A phenylalanine sits in the middle of the groove this binder has to fill, ringed by leucine, isoleucine, valine and methionine, with acidic residues along the edges. The target is the small subunit of exodeoxyribonuclease 7 from Clostridia, and the binder is an 80-residue minibinder. Everything below, structures and outcomes alike, was computed by a structure prediction model and never tested at the bench.

Target sequence: MIEDDRTFEKAIRELENIVTSLENGDVALDQAIALFERGMELSRYCSQKLDEAEGKITMLMKEQNAFKEVPFN

Starting binder sequence: DDDDDDDDDDIEILAIMVAAFAFFLSMLTDRTEEIIDMFKNSDDDEDEEFVEVLKRLLKRFKKMEKGAKKFLKSLKKKKK

That phenylalanine is target Phe36. In the starting model, binder helix 1 met it with Leu14, Val18 and Phe21, and helix 2 reached it with Phe71. Binder Arg31 paired with target Asp51 and Glu54, and binder Arg60 with target Glu9 and Glu16. Each variant below was compared with the reference, meaning the best design so far.

### Variant 1: R31A, R60N

Both edits removed an arginine. Arg31 on helix 1 formed salt bridges with target Asp51 and Glu54; Arg60 on helix 2 did the same with target Glu9 and Glu16 and also lay against Ile12.

R31A with R60N — call: far worse, as predicted binding goes. The reference stayed put. The model gave no trustworthy placement, so there were no new contacts to read. A likely reason is that neither alanine nor asparagine carries a charge to answer those acids, though the pair can't be split.

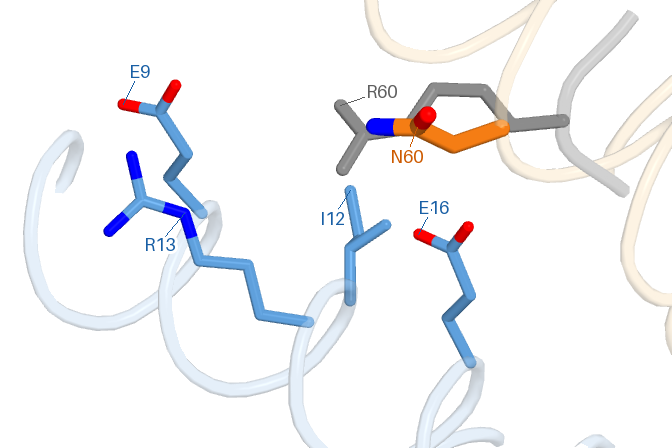
Close-up of R60N with target Glu9, Ile12, Arg13 and Glu16; the old side chain is gray, the new one orange and the target's residues blue. Here and below, any dashes link polar atoms that lie close in one sampled model; some don't hold up in repeat predictions, and the text doesn't count them.

### Variant 2: F50W, R60H

Phe50, on helix 2, sat against target Ala53 and Ile57. R60H changed the arginine facing Glu9, Glu16 and Ile12.

Here's the takeaway for F50W plus R60H: predicted binding deteriorated, and the reference was kept. Again the pose was too uncertain to interpret. Histidine is usually mostly uncharged near neutral pH, so weaker pairing with the acids is plausible, but the bulkier tryptophan may have mattered too.

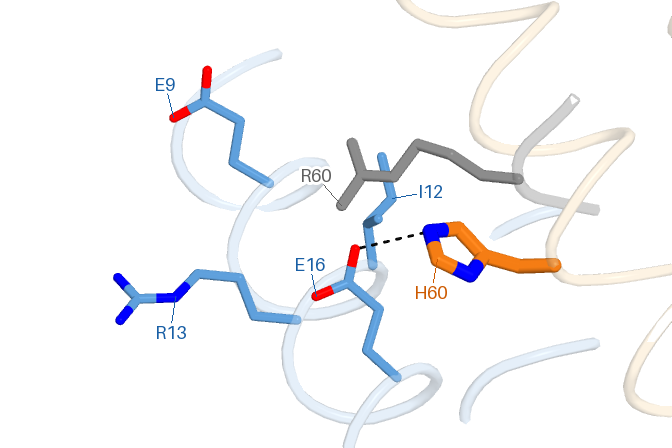
Close-up of R60H with target Glu9, Ile12, Arg13 and Glu16.

### Variant 3: F21Y, F24L, R60K

Phe21 was buried among target Leu15, Val19, Phe36, Gly39 and Met40. Phe24, further along helix 1, touched Met40 and Arg44. Arg60 had its usual acidic partners.

The predicted outcome of F21Y, F24L and R60K was a large loss of binding to the target, so the reference didn't change. No reliable pose came back. Lysine keeps the positive charge, so charge loss can't be the story here. Tyrosine's hydroxyl in a greasy pocket is one candidate, unproven in this mix.

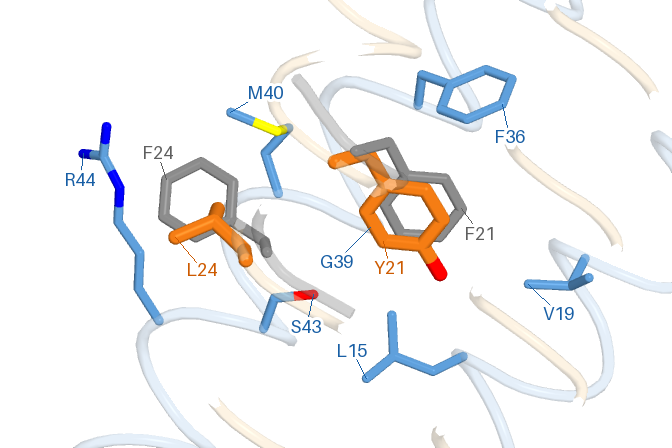
Close-up of F21Y and F24L with target Leu15, Val19, Phe36, Gly39, Met40, Ser43 and Arg44.

### Variant 4: F21L, F24L

The same two phenylalanines were edited, this time both to leucine, with Arg60 left alone.

F21L with F24L — call: no real difference in predicted binding. The reference carried on unchanged. Leu21 kept Phe36 and Gly39 but lost Leu15, Val19 and Met40; Leu24 held Met40 and swapped Arg44 for Ser43. Nearby, binder Leu25 picked up Leu15, while Phe50 let go of Ala53 and Ile57. Leucine is still hydrophobic, which may be why the smaller side chains were tolerated.

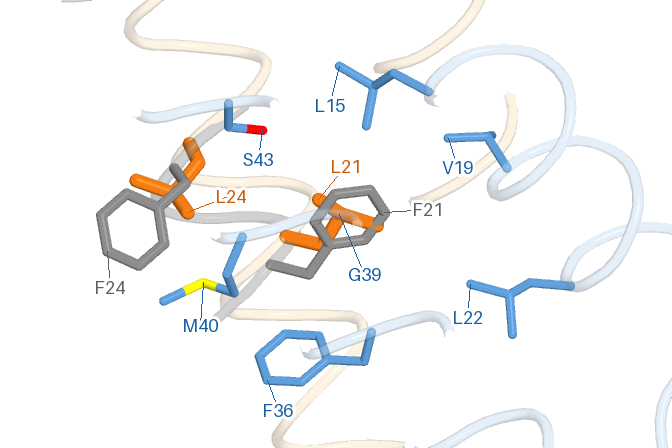
Close-up of F21L and F24L with target Leu15, Val19, Leu22, Phe36, Gly39, Met40 and Ser43.

### Variant 5: V18I, L54N

Val18 on helix 1 rested on target Phe36. Leu54 on helix 2 only grazed target Leu50.

Here's the takeaway for V18I plus L54N: predicted binding held about steady, and the reference stayed. Ile18 made only light contact with Leu22 and Phe36, and Asn54 touched nothing consistently. Since Leu54 had contributed so little, there was probably not much to lose there.

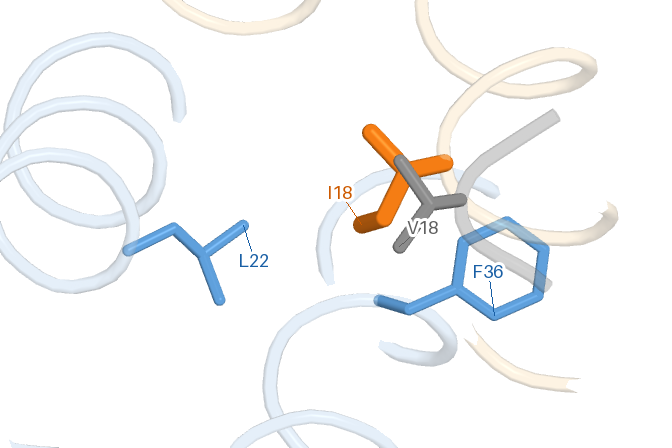
Close-up of V18I with target Leu22 and Phe36.

### Variant 6: D10N, F39W, L54N

Asp10, near the start of helix 1, lay against target Leu29. Phe39, near that helix's far end, touched Ile57 and Met61. Leu54 was the same marginal residue as before.

The predicted outcome of D10N, F39W and L54N was no real change in binding to the target, so the reference stood. Asn10 kept Leu29, and Trp39 kept Ile57 while trading Met61 for Leu60. One large aromatic replaced another against a greasy surface, which fits the flat result.

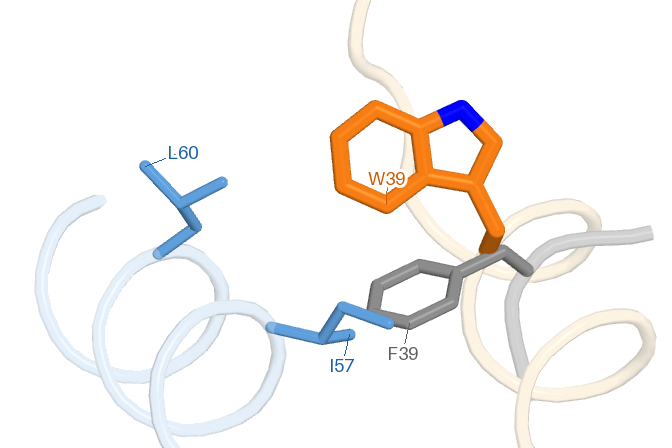
Close-up of F39W, with the old binder laid onto the new pose, and target Ile57 and Leu60.

### Variant 7: A20T, L57A, F61M

Ala20 on helix 1 brushed target Met40. On helix 2, Leu57 touched Phe8 and Ile12, and Phe61 touched Ile12.

A20T, L57A and F61M — call: about the same, on predicted binding. No update to the reference. Thr20 lost its faint contact, but Ala57 and Met61 kept the same neighbors as their predecessors. Binder Arg56 also gained a salt bridge with target Glu9, which may have offset the trimming.

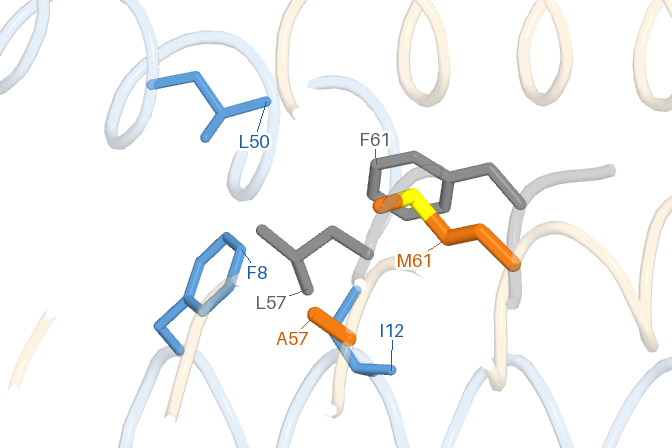
Close-up of L57A and F61M with target Phe8, Ile12 and Leu50.

### Variant 8: I35L, M64L

Ile35 on helix 1 sat on target Leu50 and Glu54. Met64 on helix 2 sat on Leu15, Glu16 and Val19.

Here's the takeaway for I35L plus M64L: predicted binding improved, and this became the new reference. Both leucines kept exactly the neighbors of the residues they replaced. Binder Arg56 gained a salt bridge with target Glu3, and Phe39 lost Met61. The contacts don't say which leucine helped, or why.

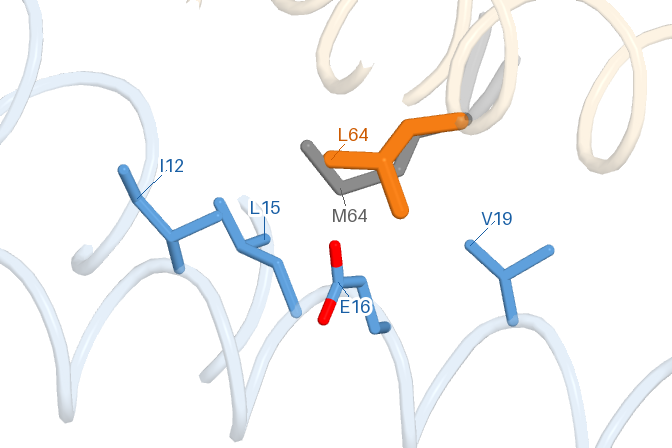
Close-up of M64L with target Ile12, Leu15, Glu16 and Val19.

### Variant 9: D10L, L14A, F23G

Asp10 still touched target Leu29, and Leu14 touched Leu29 and Phe36. Phe23 had no steady target contact.

The predicted outcome of D10L, L14A and F23G was a gain in binding to the target, and the reference moved to this design. Leu10 now reached both Leu29 and Ile33; Ala14 did too, giving up Phe36. Swapping a charged side chain for a greasy one beside those residues is a sensible reason, but the three edits arrived together.

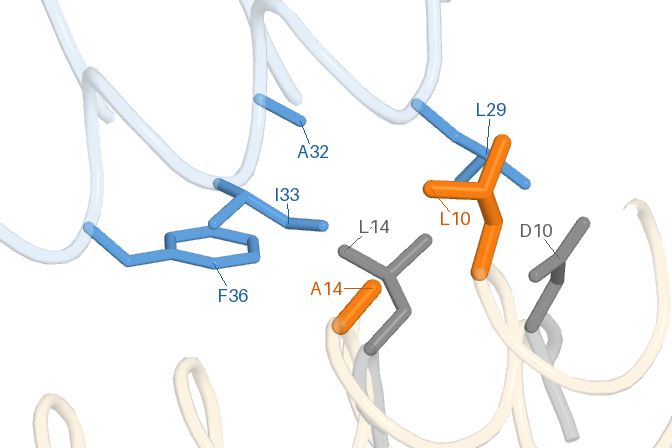
Close-up of L14A and D10L with target Leu29, Ala32, Ile33 and Phe36.

### Variant 10: L10A, R31L, F39Y

Leu10 covered target Leu29 and Ile33. Arg31 bridged to Asp51 and Glu54. Phe39 now touched Glu54, Ile57 and Met61.

L10A, R31L and F39Y — call: far worse in predicted binding. The reference from variant 9 stayed. There was no dependable pose to inspect. Leucine can't pair with Asp51 and Glu54 as arginine does, a likely factor, though the other two edits share the blame.

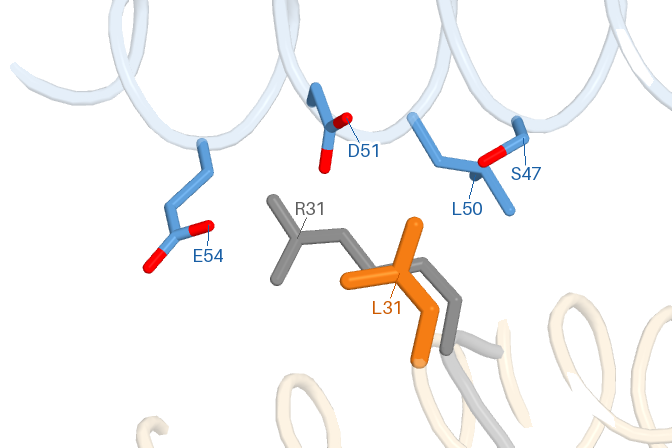
Close-up of R31L with target Ser47, Leu50, Asp51 and Glu54.

### Variant 11: M17K, K79L

Met17 on helix 1 lay across target Ile33, Phe36, Glu37 and Met40. Lys79, near the end of helix 2, had no steady target contact.

Here's the takeaway for M17K plus K79L: predicted binding improved, so the reference was updated again. Lys17 dropped Ile33 and Met40, kept Phe36 and Glu37, and formed a salt bridge with Glu37. That opposite-charge pairing probably helped. Leu79 still touched nothing, but its share can't be ruled out.

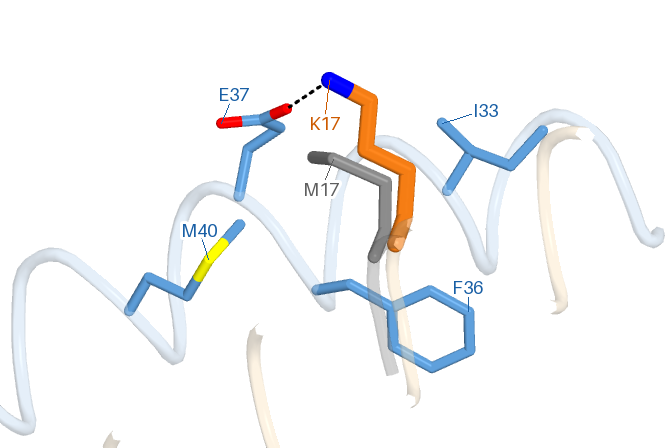
Close-up of M17K with target Ile33, Phe36, Glu37 and Met40.

### Variant 12: F24L, M38L

Phe24 touched target Met40 and Arg44; Met38, further down helix 1, touched Glu54.

The predicted outcome of F24L and M38L was a loss of binding to the target, leaving the reference in place. Leu24 kept both neighbors, while Leu38 only skimmed Glu54. Contacts also vanished between Phe21 and Phe36, Ala20 and Met40, and Phe39 and Glu54. A looser fit along helix 1 is the likeliest reading.

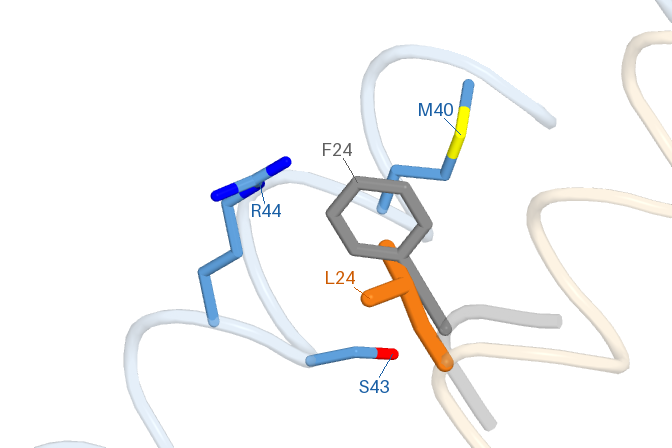
Close-up of F24L with target Met40, Ser43 and Arg44.

### Variant 13: L10W, A14V

Leu10 and Ala14 both sat against target Leu29 and Ile33.

L10W with A14V — call: far worse, again a prediction. The reference held. Trp10 kept only Leu29; Val14 kept Leu29 and exchanged Ile33 for Phe36. Binder Ile11 lost Leu29 as well. Both new side chains were bulkier, so crowding may have shifted the helix.

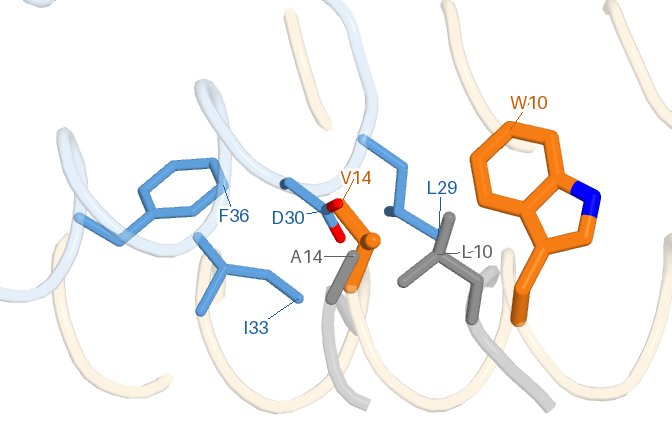
Close-up of A14V and L10W with target Leu29, Asp30, Ile33 and Phe36.

### Variant 14: I11T, R31K

Ile11 on helix 1 touched target Leu29, and Arg31 held Asp51 and Glu54.

Here's the takeaway for I11T plus R31K: predicted binding deteriorated badly, and the reference was retained. Thr11 scarcely met Leu29. Lys31 kept its salt bridge with Asp51, added a hydrogen bond to Ser47 and touched Leu50, but lost Glu54. Keeping the charge wasn't enough here; losing one acidic partner and some greasy contact may both have counted.

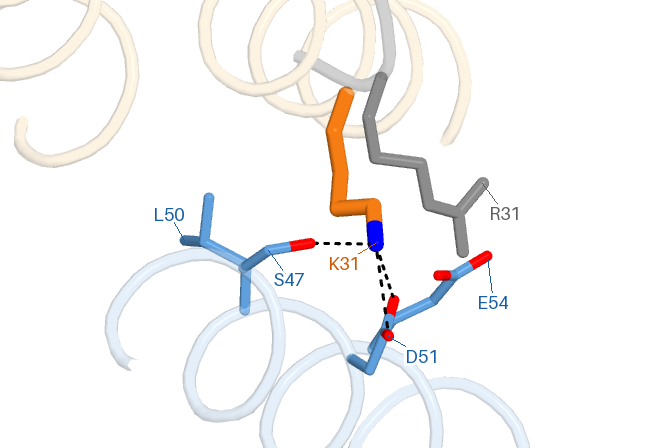
Close-up of R31K with target Ser47, Leu50, Asp51 and Glu54.

### Variant 15: I11T, E46D, L75F

I11T came back with different companions. On helix 2, Glu46 grazed target Met1 and Leu60, and Leu75 grazed Leu29.

The predicted outcome of I11T, E46D and L75F was a loss of binding to the target, with no change of reference. Phe75 settled firmly on Leu29, but Thr11 again barely met it, Asp46 made no steady contact and binder Glu49 lost Met1. The polar threonine beside a leucine is a reasonable suspect.

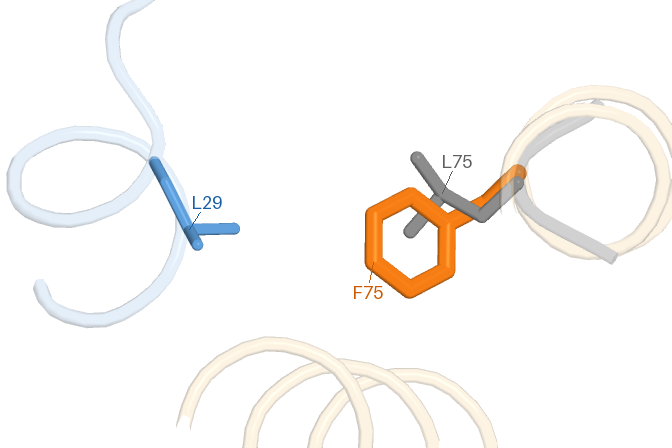
Close-up of L75F with target Leu29.

### Variant 16: A20G, S42Y

Ala20 now touched target Met40 properly. Ser42, in the loop between the helices, had no steady contact.

A20G with S42Y — call: worse, on predicted binding. The reference remained. Tyr42 gained Leu60, Met61 and Gln64, yet Gly20 only grazed Met40, and Phe50 lost Ala53. Glycine also tends to loosen a helix, which could have outweighed the tyrosine's new contacts.

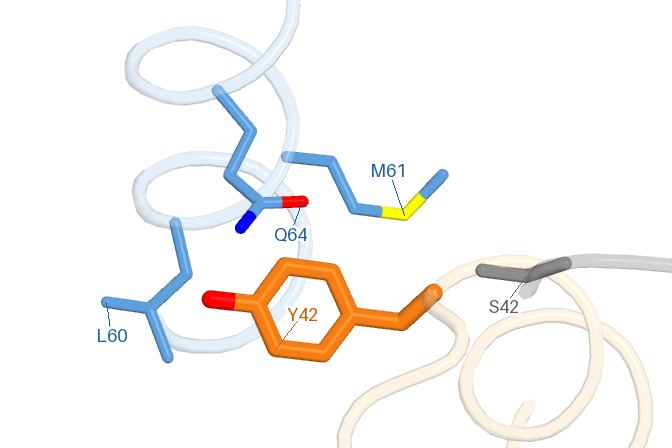
Close-up of S42Y with target Leu60, Met61 and Gln64.

### Variant 17: F24L, E34K

Phe24 was on target Met40 and Arg44; Glu34 on helix 1 had no steady contact.

Here's the takeaway for F24L plus E34K: predicted binding deteriorated sharply, so the reference was kept. Leu24 traded Arg44 for Ser43, and Lys34 touched nothing. Leu35 lost Leu50 and Met38 lost Glu54. Those losses fit the direction, but don't clearly explain the size.

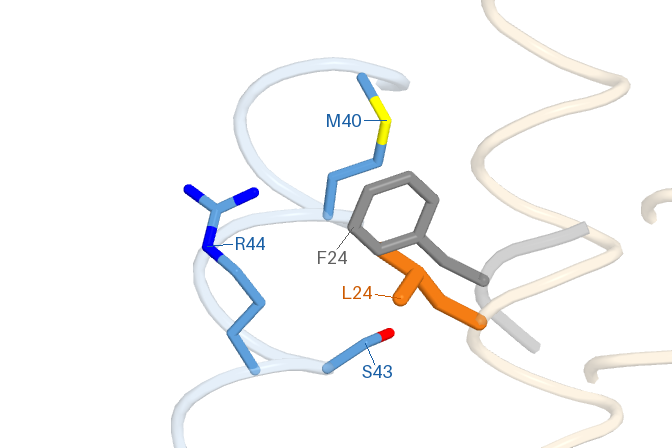
Close-up of F24L with target Met40, Ser43 and Arg44.

### Variant 18: L28Q, F71Y

Leu28 on helix 1 touched target Cys46 and Ser47; Phe71 on helix 2 touched Leu22 and Phe36.

The predicted outcome of L28Q and F71Y was a large loss of binding to the target, and the reference stood. Gln28 gained a hydrogen bond to Ser47 but lost Cys46. Tyr71 kept Phe36, gained Ala32 and lost Leu22. Adding polar groups to mostly greasy contacts is the probable cost.

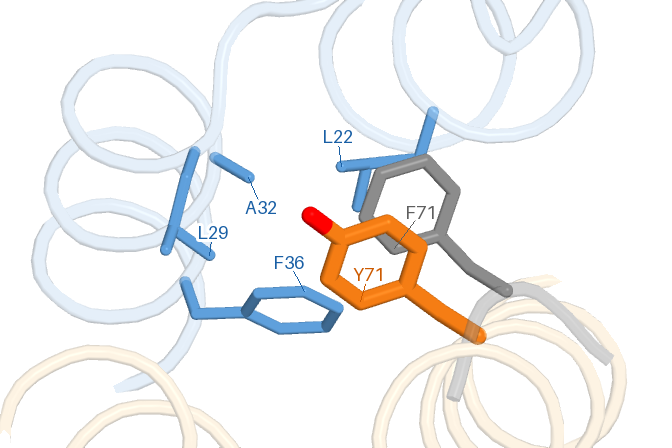
Close-up of F71Y with target Leu22, Leu29, Ala32 and Phe36.

### Where it ended up

The overall best was the design from variant 11, carrying D10L, L14A, M17K, F23G, I35L, M64L and K79L. It was predicted to bind far better than the start.

Final binder sequence: DDDDDDDDDLIEIAAIKVAAFAGFLSMLTDRTEELIDMFKNSDDDEDEEFVEVLKRLLKRFKKLEKGAKKFLKSLKKKLK

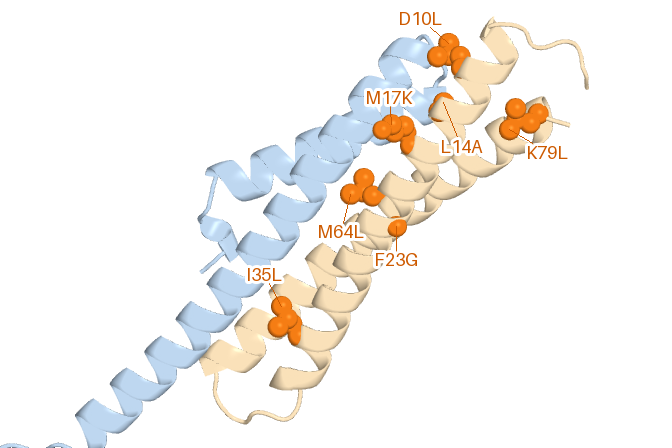
The whole final complex, with the target pale blue, the binder pale orange and the side chains that differ from the start as orange spheres.

### What this target wants from a binder

The predictions favor a greasy stripe on helix 1, flanked by well-placed positive charge. Near target Leu29 and Ile33, they favor leucine at 10, isoleucine at 11 and small alanine at 14; bulkier residues at 10 and 14 together did badly, and threonine at 11 sat in losing combinations both times. Around Phe36, phenylalanine suits 21 and 71. Leucine at 21 was tolerated once, while tyrosine appeared only in poorer combinations at either position. Phenylalanine at 24 looks the safer choice, since leucine there held level once but otherwise came with losses.

Arginine is favored at 31, facing Asp51 and Glu54, and at 60, facing Glu9 and Glu16. Every replacement, lysine included, came in a poorer variant, though always alongside other edits. Lysine at 17 suits Glu37. Leucine at 35 and 64 belongs to the best design, and position 39 accepted tryptophan in place of phenylalanine. The things to avoid are uncharged residues opposite the acids, polar groups in the greasy stripe, and the assumption that a new contact guarantees a gain: the tyrosine at 42 made several, and its variant still came out worse.